Engineer: The target is a bacterial DNA methylase, or possibly one domain of it, and the binder is a 76-residue minibinder.

Target sequence: MISSDLNQVLYDAPEWCIALIASRLHLVWIATVCGKLKSDFRYSNTLGWNTFPVPKFTDEQLEALSASARRILKCRYSHYPKTIADLYDPNKMPDDLRAVHKENDDLLESMYIGRPFRNDTERLETLFKLYAAKIKTLETASKKKKA

Starting binder sequence: SERRREYIKEMKDEMDYIFKKGKKLKKNGKMSDKEWREFEELYNNFEDALKNGSSFEIVEKARVFVMAFLEILALR

Predicted starting complex, target first:
Amino acid sequence: MISSDLNQVLYDAPEWCIALIASRLHLVWIATVCGKLKSDFRYSNTLGWNTFPVPKFTDEQLEALSASARRILKCRYSHYPKTIADLYDPNKMPDDLRAVHKENDDLLESMYIGRPFRNDTERLETLFKLYAAKIKTLETASKKKKA
Amino acid sequence: SERRREYIKEMKDEMDYIFKKGKKLKKNGKMSDKEWREFEELYNNFEDALKNGSSFEIVEKARVFVMAFLEILALR
């Protein structure tokens, strides 16, 4: 059953995880790689959380991501009584909500390469490099534990 | 393909699990009527995307649905 892994991610997820899930980086990763990766690291958590490459964030970076998540939520609440479904409909999404999501993307992407990515190709190239490095590290650690 | 079918099934199973958890939160008084209606609408949008959407649309609807669930858990 998939539920135990999902419970751990969702119930232990700190506020900065909302900023990651809301990001275009996360969206393009999951849309591109789900069902395509062959490894012992299967998709088992919500939207491929276990495979999504993240750098080691400093405490300051985690606070900044948490603050960005709160700005997104505050912006959505300011559009009451519009529903979440209406706000995220591409044809109905308000400009200020688009702006706070872009700010969240710029913030997160700067933590990867020091600037916003130029396009989805650059996003994916960087994410695949980090993914490959993560897999190599996990394979080395697994061999040491078995030795 | 079969790999796409497995992915869709796994995604649906995970979203169904989240939906079940949301029902328990509603039953236990941890979710308002407004929050429940929006949560249910997002789940239905995900289900519609499974039937009619591209992979990108399926992931986007799932992402919005999960984001709403995390907000209920984290910001209460």

What is the site like?

Analyst: It combines helical target residues, including E15, I18, I21, L27, L73 and R76, with loops around C34, T46 and P81. Every structure and outcome here is computed, not measured. The starting binder, our first running best, has no reliably predicted placement on the target.

Engineer: Suppose I say that L42Y, in binder helix 2, would impair recognition of the target. True?

Analyst: Not true; predicted recognition stays about steady. Neither leucine nor the larger tyrosine gives a trustworthy pose, so there are no contacts to compare. The starting design remains the running best.

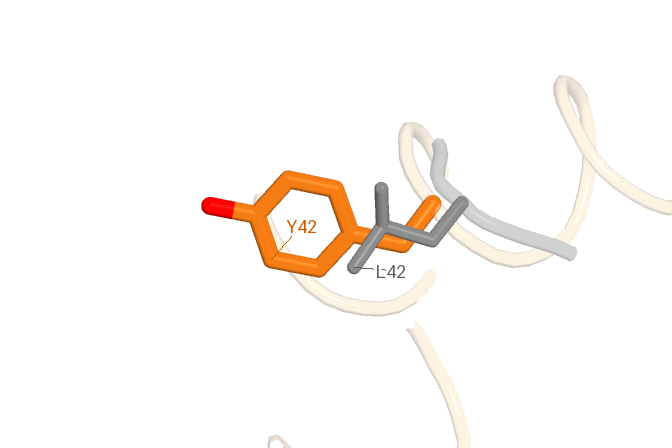
L42Y, with the old binder laid onto the new pose, old side chain gray and new orange; target residues, blue in close-ups, are too distant to appear. These views use one predicted model apiece and draw its polar contacts as dashes; the text goes by what most predictions agree on, which may be fewer bonds.

Engineer: What consequence does Y7D+M15L, in helix 1, have for binding?

Analyst: Predicted binding becomes weaker, and the pair is dropped. An aromatic ring gives way to a charge and methionine to a branched chain, but with placement still uncertain, contacts cannot explain the loss.

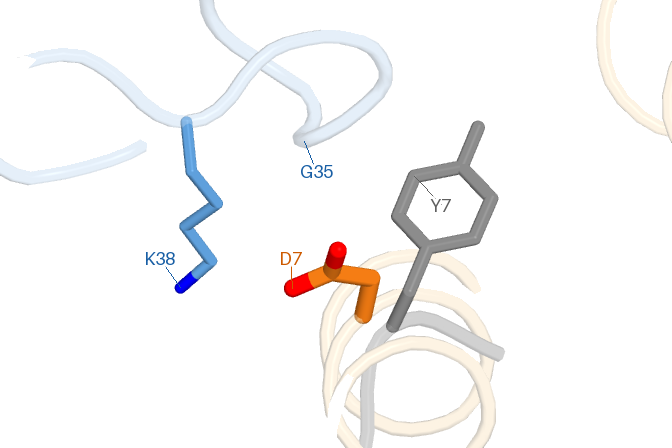
Y7D, with the old binder laid onto the new pose, near target G35 and K38.

Engineer: Characterise the effect of L75Y, near the end of helix 3.

Analyst: Highly favourable: predicted binding improves greatly, and a credible pose appears. Tyrosine lies against target E15 and L73 and hydrogen-bonds to E15. A ring with a hydroxyl plausibly suits this partly greasy, partly charged patch, where leucine could offer no hydrogen bond from its side chain. This variant becomes the running best.

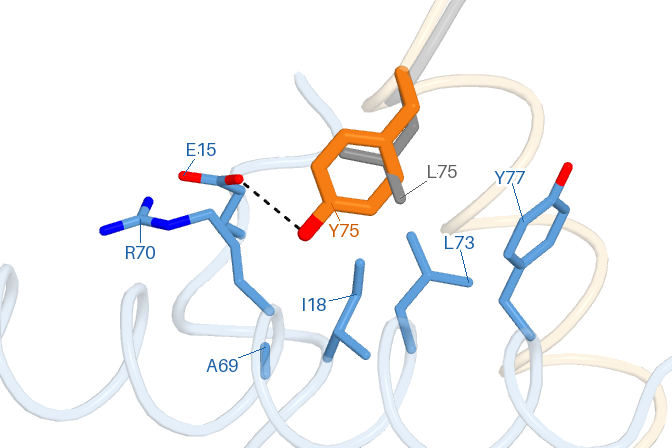
L75Y among target E15, I18, R70 and L73.

Engineer: Y7D+E14Q, both in helix 1, would impair recognition. Is that so?

Analyst: Yes, predicted recognition is severely impaired. Binder Y7 touches target C34 and G35, while aspartate keeps only C34. Binder E14 hydrogen-bonds to target T46, including its backbone; glutamine loses those bonds and rests against target L6 and L47. Either substitution could be responsible, and neither is kept.

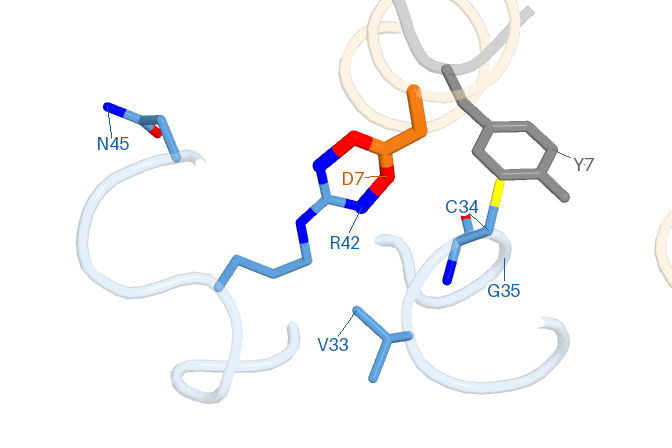
Y7D beside target C34, G35, R42 and N45.

Engineer: What does Y7F+E71D, in helices 1 and 3, do to binding?

Analyst: It becomes much weaker in the prediction, so the running best stands. Phenylalanine, lacking the hydroxyl, retains target C34 but not G35. The shorter aspartate keeps the salt bridge to target R76 but no longer reaches I18. Binder E14 and E38 also lose hydrogen bonds, so these conservative changes may disturb the wider fit.

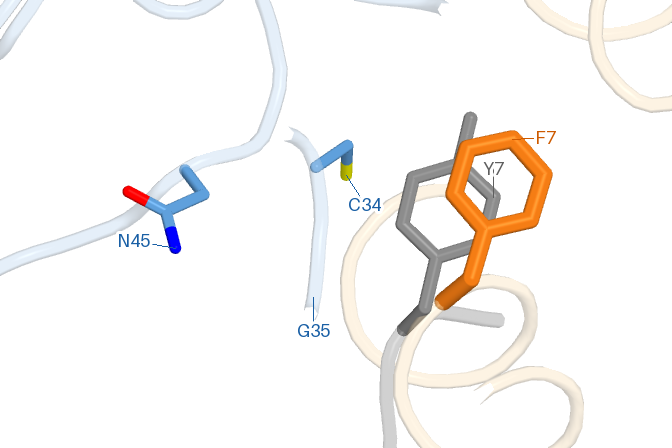
Y7F beside target C34, G35 and N45.

Engineer: How would you characterise K34R, in helix 2?

Analyst: Favourable: modelled binding improves. Lysine touches only target Y80, whereas arginine also meets P81 and hydrogen-bonds to the backbone of P81 and K82. The charge is the same, so the gain probably comes from the guanidinium group, which can donate several bonds to a loop's exposed carbonyls. R34 joins Y75 in the running best.

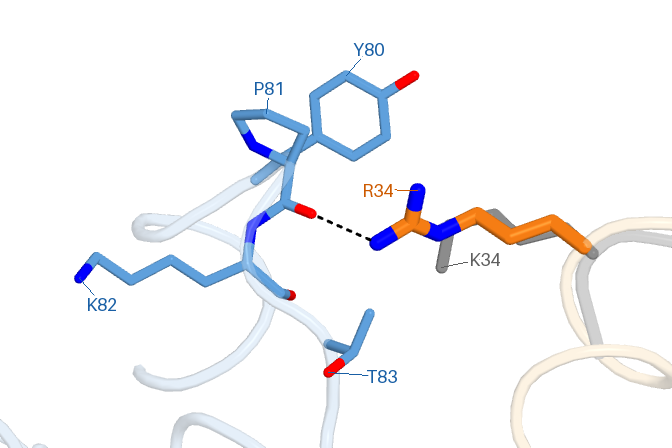
K34R at the target loop of Y80, P81, K82 and T83.

Engineer: True or false: L42V+E71Y, in helices 2 and 3, would impair recognition?

Analyst: False; predicted recognition holds roughly level. Valine covers target I84 and A85 as leucine does. Tyrosine gives up the salt bridge to target R76, but keeps I18, adds A69 and L73, and bonds to the A69 backbone. New packing may offset the lost charge pair. The running best is unchanged.

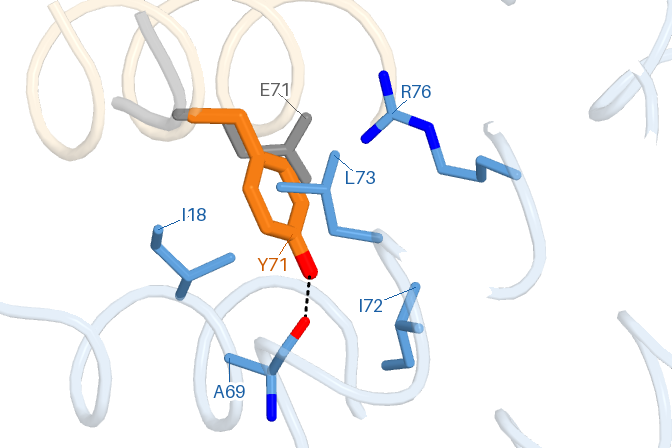
E71Y among target I18, A69, L73 and R76.

Engineer: What follows for binding from L73S, in the binder's helix 3?

Analyst: Predicted binding becomes far weaker. The leucine sits against target A13, while serine only grazes target Y11. Binder E38 also loses its packing against target I84. A small polar group probably cannot replace that hydrophobic cover, and leucine stays.

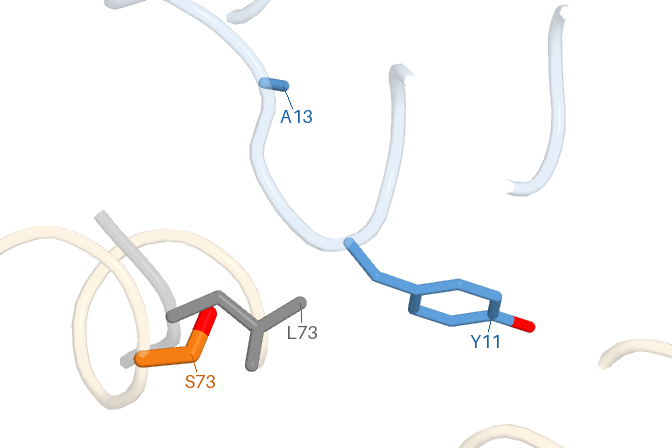
L73S near target Y11 and A13.

Engineer: Characterise S55R, at the start of helix 3.

Analyst: Very unfavourable: computed binding suffers heavily. Serine has no lasting contact with the target, while arginine bonds to the backbone of target C34, and further contacts appear elsewhere. Those gains do not explain the result, though they show that an added hydrogen bond need not help. Serine is retained.

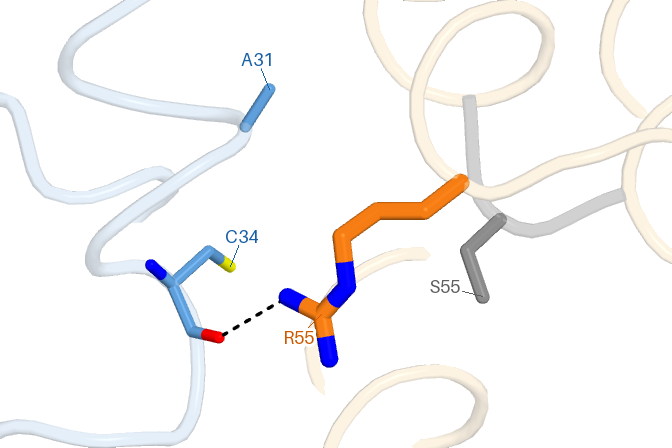
S55R near target A31 and C34.

Engineer: L73A, at that same helix 3 leucine, would impair recognition. True?

Analyst: True, and the predicted impairment is large. Alanine loses target A13 and finds no consistent partner. Since both a polar and a nonpolar small residue fare badly, leucine's bulk and reach seem to be what matter. The running best keeps it.

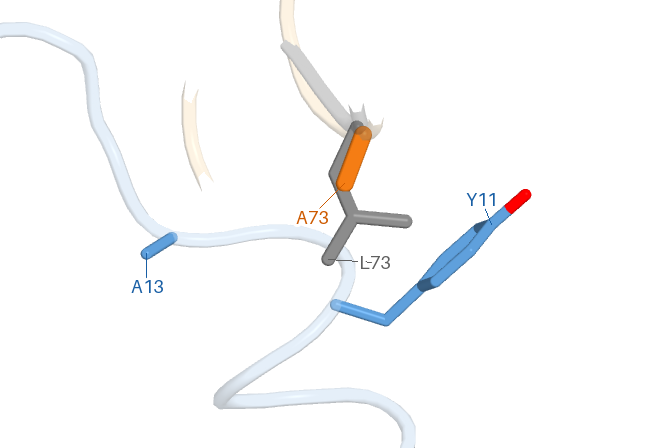
L73A near target Y11 and A13.

Engineer: What consequence does R63Y, midway along helix 3, have?

Analyst: Binding is predicted to weaken sharply, and the pose becomes unreliable. Arginine bonds to the backbone of target I21 and A22 and lies along I21, L27 and L47. A rigid ring may be unable to thread between those side chains and reach the backbone. The variant is discarded.

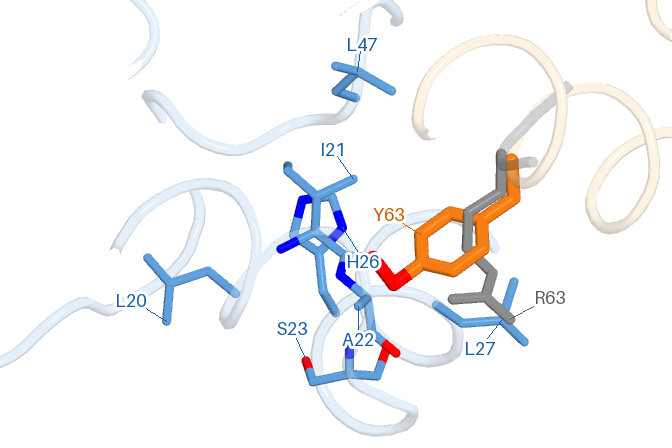
R63Y among target I21, A22, S23, L27 and L47.

Engineer: Describe the effect of I18H+E71D, in helices 1 and 3.

Analyst: Unfavourable: predicted binding suffers, and the pair is set aside. Histidine keeps isoleucine's contact with target Y11, adds a hydrogen bond to it and reaches target N7. Aspartate holds target R76 but trades I18 for L73. Binder E38, M67 and L73 all lose contacts. Both variants containing E71D fare worse, but neither isolates it.

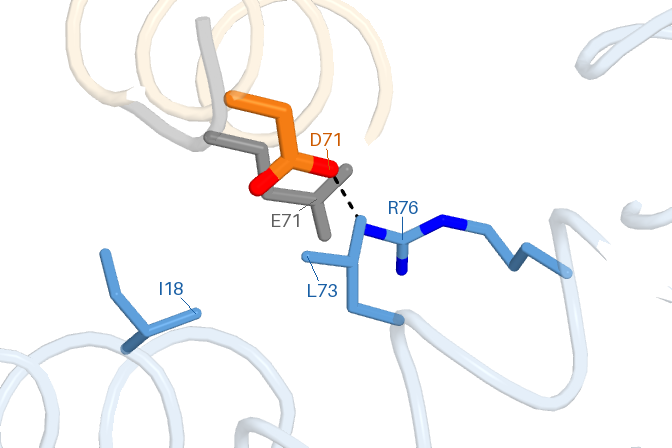
E71D beside target I18, L73 and R76.

Engineer: Would R63Q+M67L, both in helix 3, impair recognition?

Analyst: No, it is expected to stay about the same. Glutamine still touches target I21 and L27, though not L47, and bonds to the backbone of I21 and S23 instead of I21 and A22. Leucine keeps methionine's contact with target A22 and exchanges Y88 for I18 and I21. In this pairing, a flexible hydrogen-bond donor at 63 appears to suffice without a charge. The running best stands.

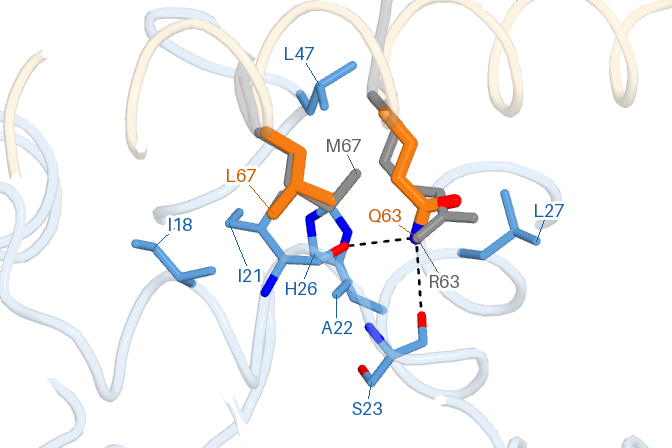
R63Q+M67L among target I18, I21, A22, S23 and L27.

Engineer: What happens to binding with E14S, in helix 1?

Analyst: It becomes much weaker in the model. Glutamate lies against target T46 and hydrogen-bonds to it, whereas serine scarcely reaches it. Binder R34 and L70 also lose contacts with target P81 and L10, respectively. Serine may simply offer this loop too little surface, and it is not adopted.

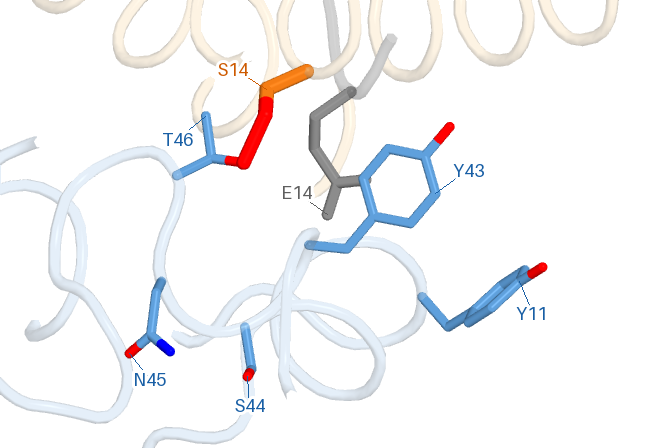
E14S near target S44, N45 and T46.

Engineer: Characterise Y17A+V59A, in helices 1 and 3.

Analyst: Favourable: predicted binding improves. Neither residue at 17 has a persistent target contact. At 59, valine touches target I30, and alanine touches both I30 and A31, perhaps letting the helices sit closer. Binder E71 gains target L73, while R34 loses packing with P81 and R63 its bond to I21. The credit cannot be divided, and both substitutions enter the running best.

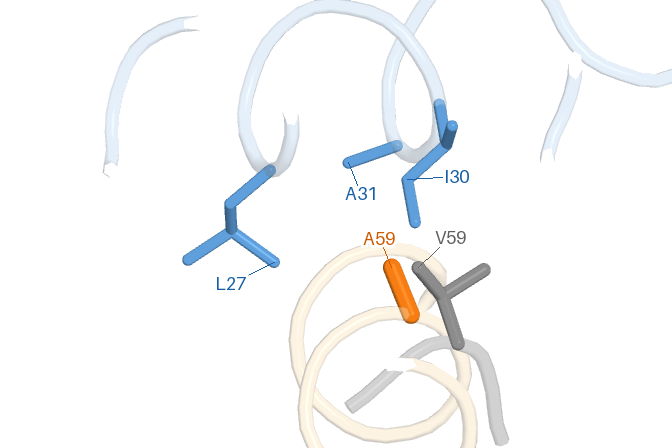
V59A beside target L27, I30 and A31.

Engineer: E14V, in helix 1, would impair recognition. True?

Analyst: Not true; modelled recognition is roughly steady. Valine gives up glutamate's contacts with target N45 and T46, including the backbone bond, and settles against W49. Binder M15 moves from target L47 to W49 too. Hydrophobic contact may compensate in a way serine cannot, although the running best has changed since that comparison. With no clear gain, glutamate stays.

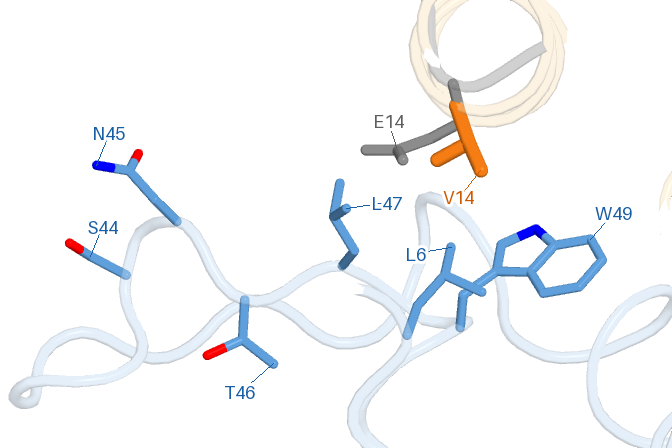
E14V among target N45, T46, L47 and W49.

Engineer: And what consequence does D13R+I72V, in helices 1 and 3, have?

Analyst: Essentially none; predicted binding is unchanged. Neither position engages the target consistently before or after, which probably explains why a charge reversal and a smaller side chain are tolerated. The pair is not carried forward.

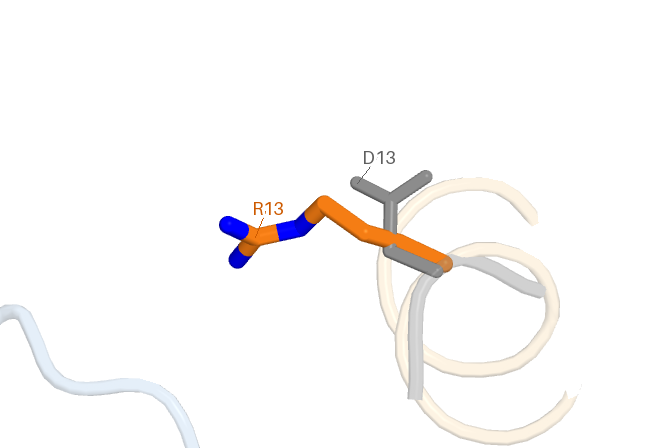
D13R, with no target residue near enough to be drawn.

Engineer: Which design is best overall?

Analyst: The one carrying Y17A+K34R+V59A+L75Y. Its predicted binding is far better than the start's, and its interface is modelled with confidence.

Final binder sequence: SERRREYIKEMKDEMDAIFKKGKKLKKNGKMSDREWREFEELYNNFEDALKNGSSFEIAEKARVFVMAFLEILAYR

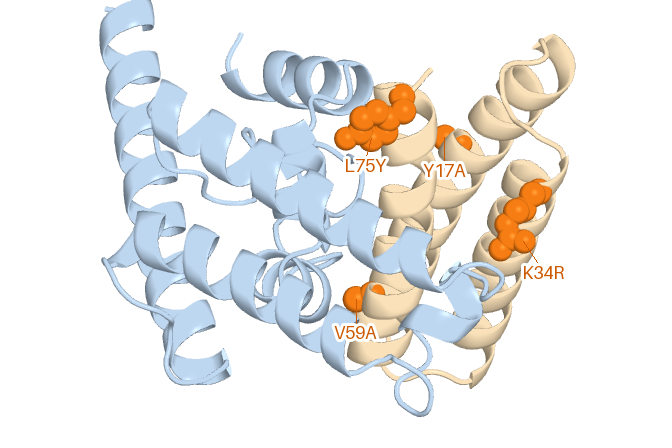
The final complex, with the target pale blue, the binder pale orange and side chains that differ from the start as orange spheres.

Engineer: So what does this target want from a binder?

Analyst: The predictions favour an interface centred on helix 3. Binder 75 benefits most clearly from tyrosine, meeting target E15 and L73. Binder 73 wants leucine's bulk against target A13, and 63 a flexible donor for the backbone around target I21 to S23. Glutamate at 71 pairs with target R76, though tyrosine is tolerated alongside L42V. Alanine suits 59, at least together with A17. Binder F56, V66, F69 and L70 add hydrophobic contact but are never varied.

On the flanks, the predictions favour arginine at binder 34 for the target's P81 loop, an aliphatic residue at 42 for target I84 and A85, and glutamate or valine at 14 for the stretch from target N45 to W49. They argue against small residues at binder 73, serine at 14, tyrosine at 63 and arginine at 55. Replacing binder Y7 or shortening E71 also looks risky, although that evidence comes only from paired substitutions.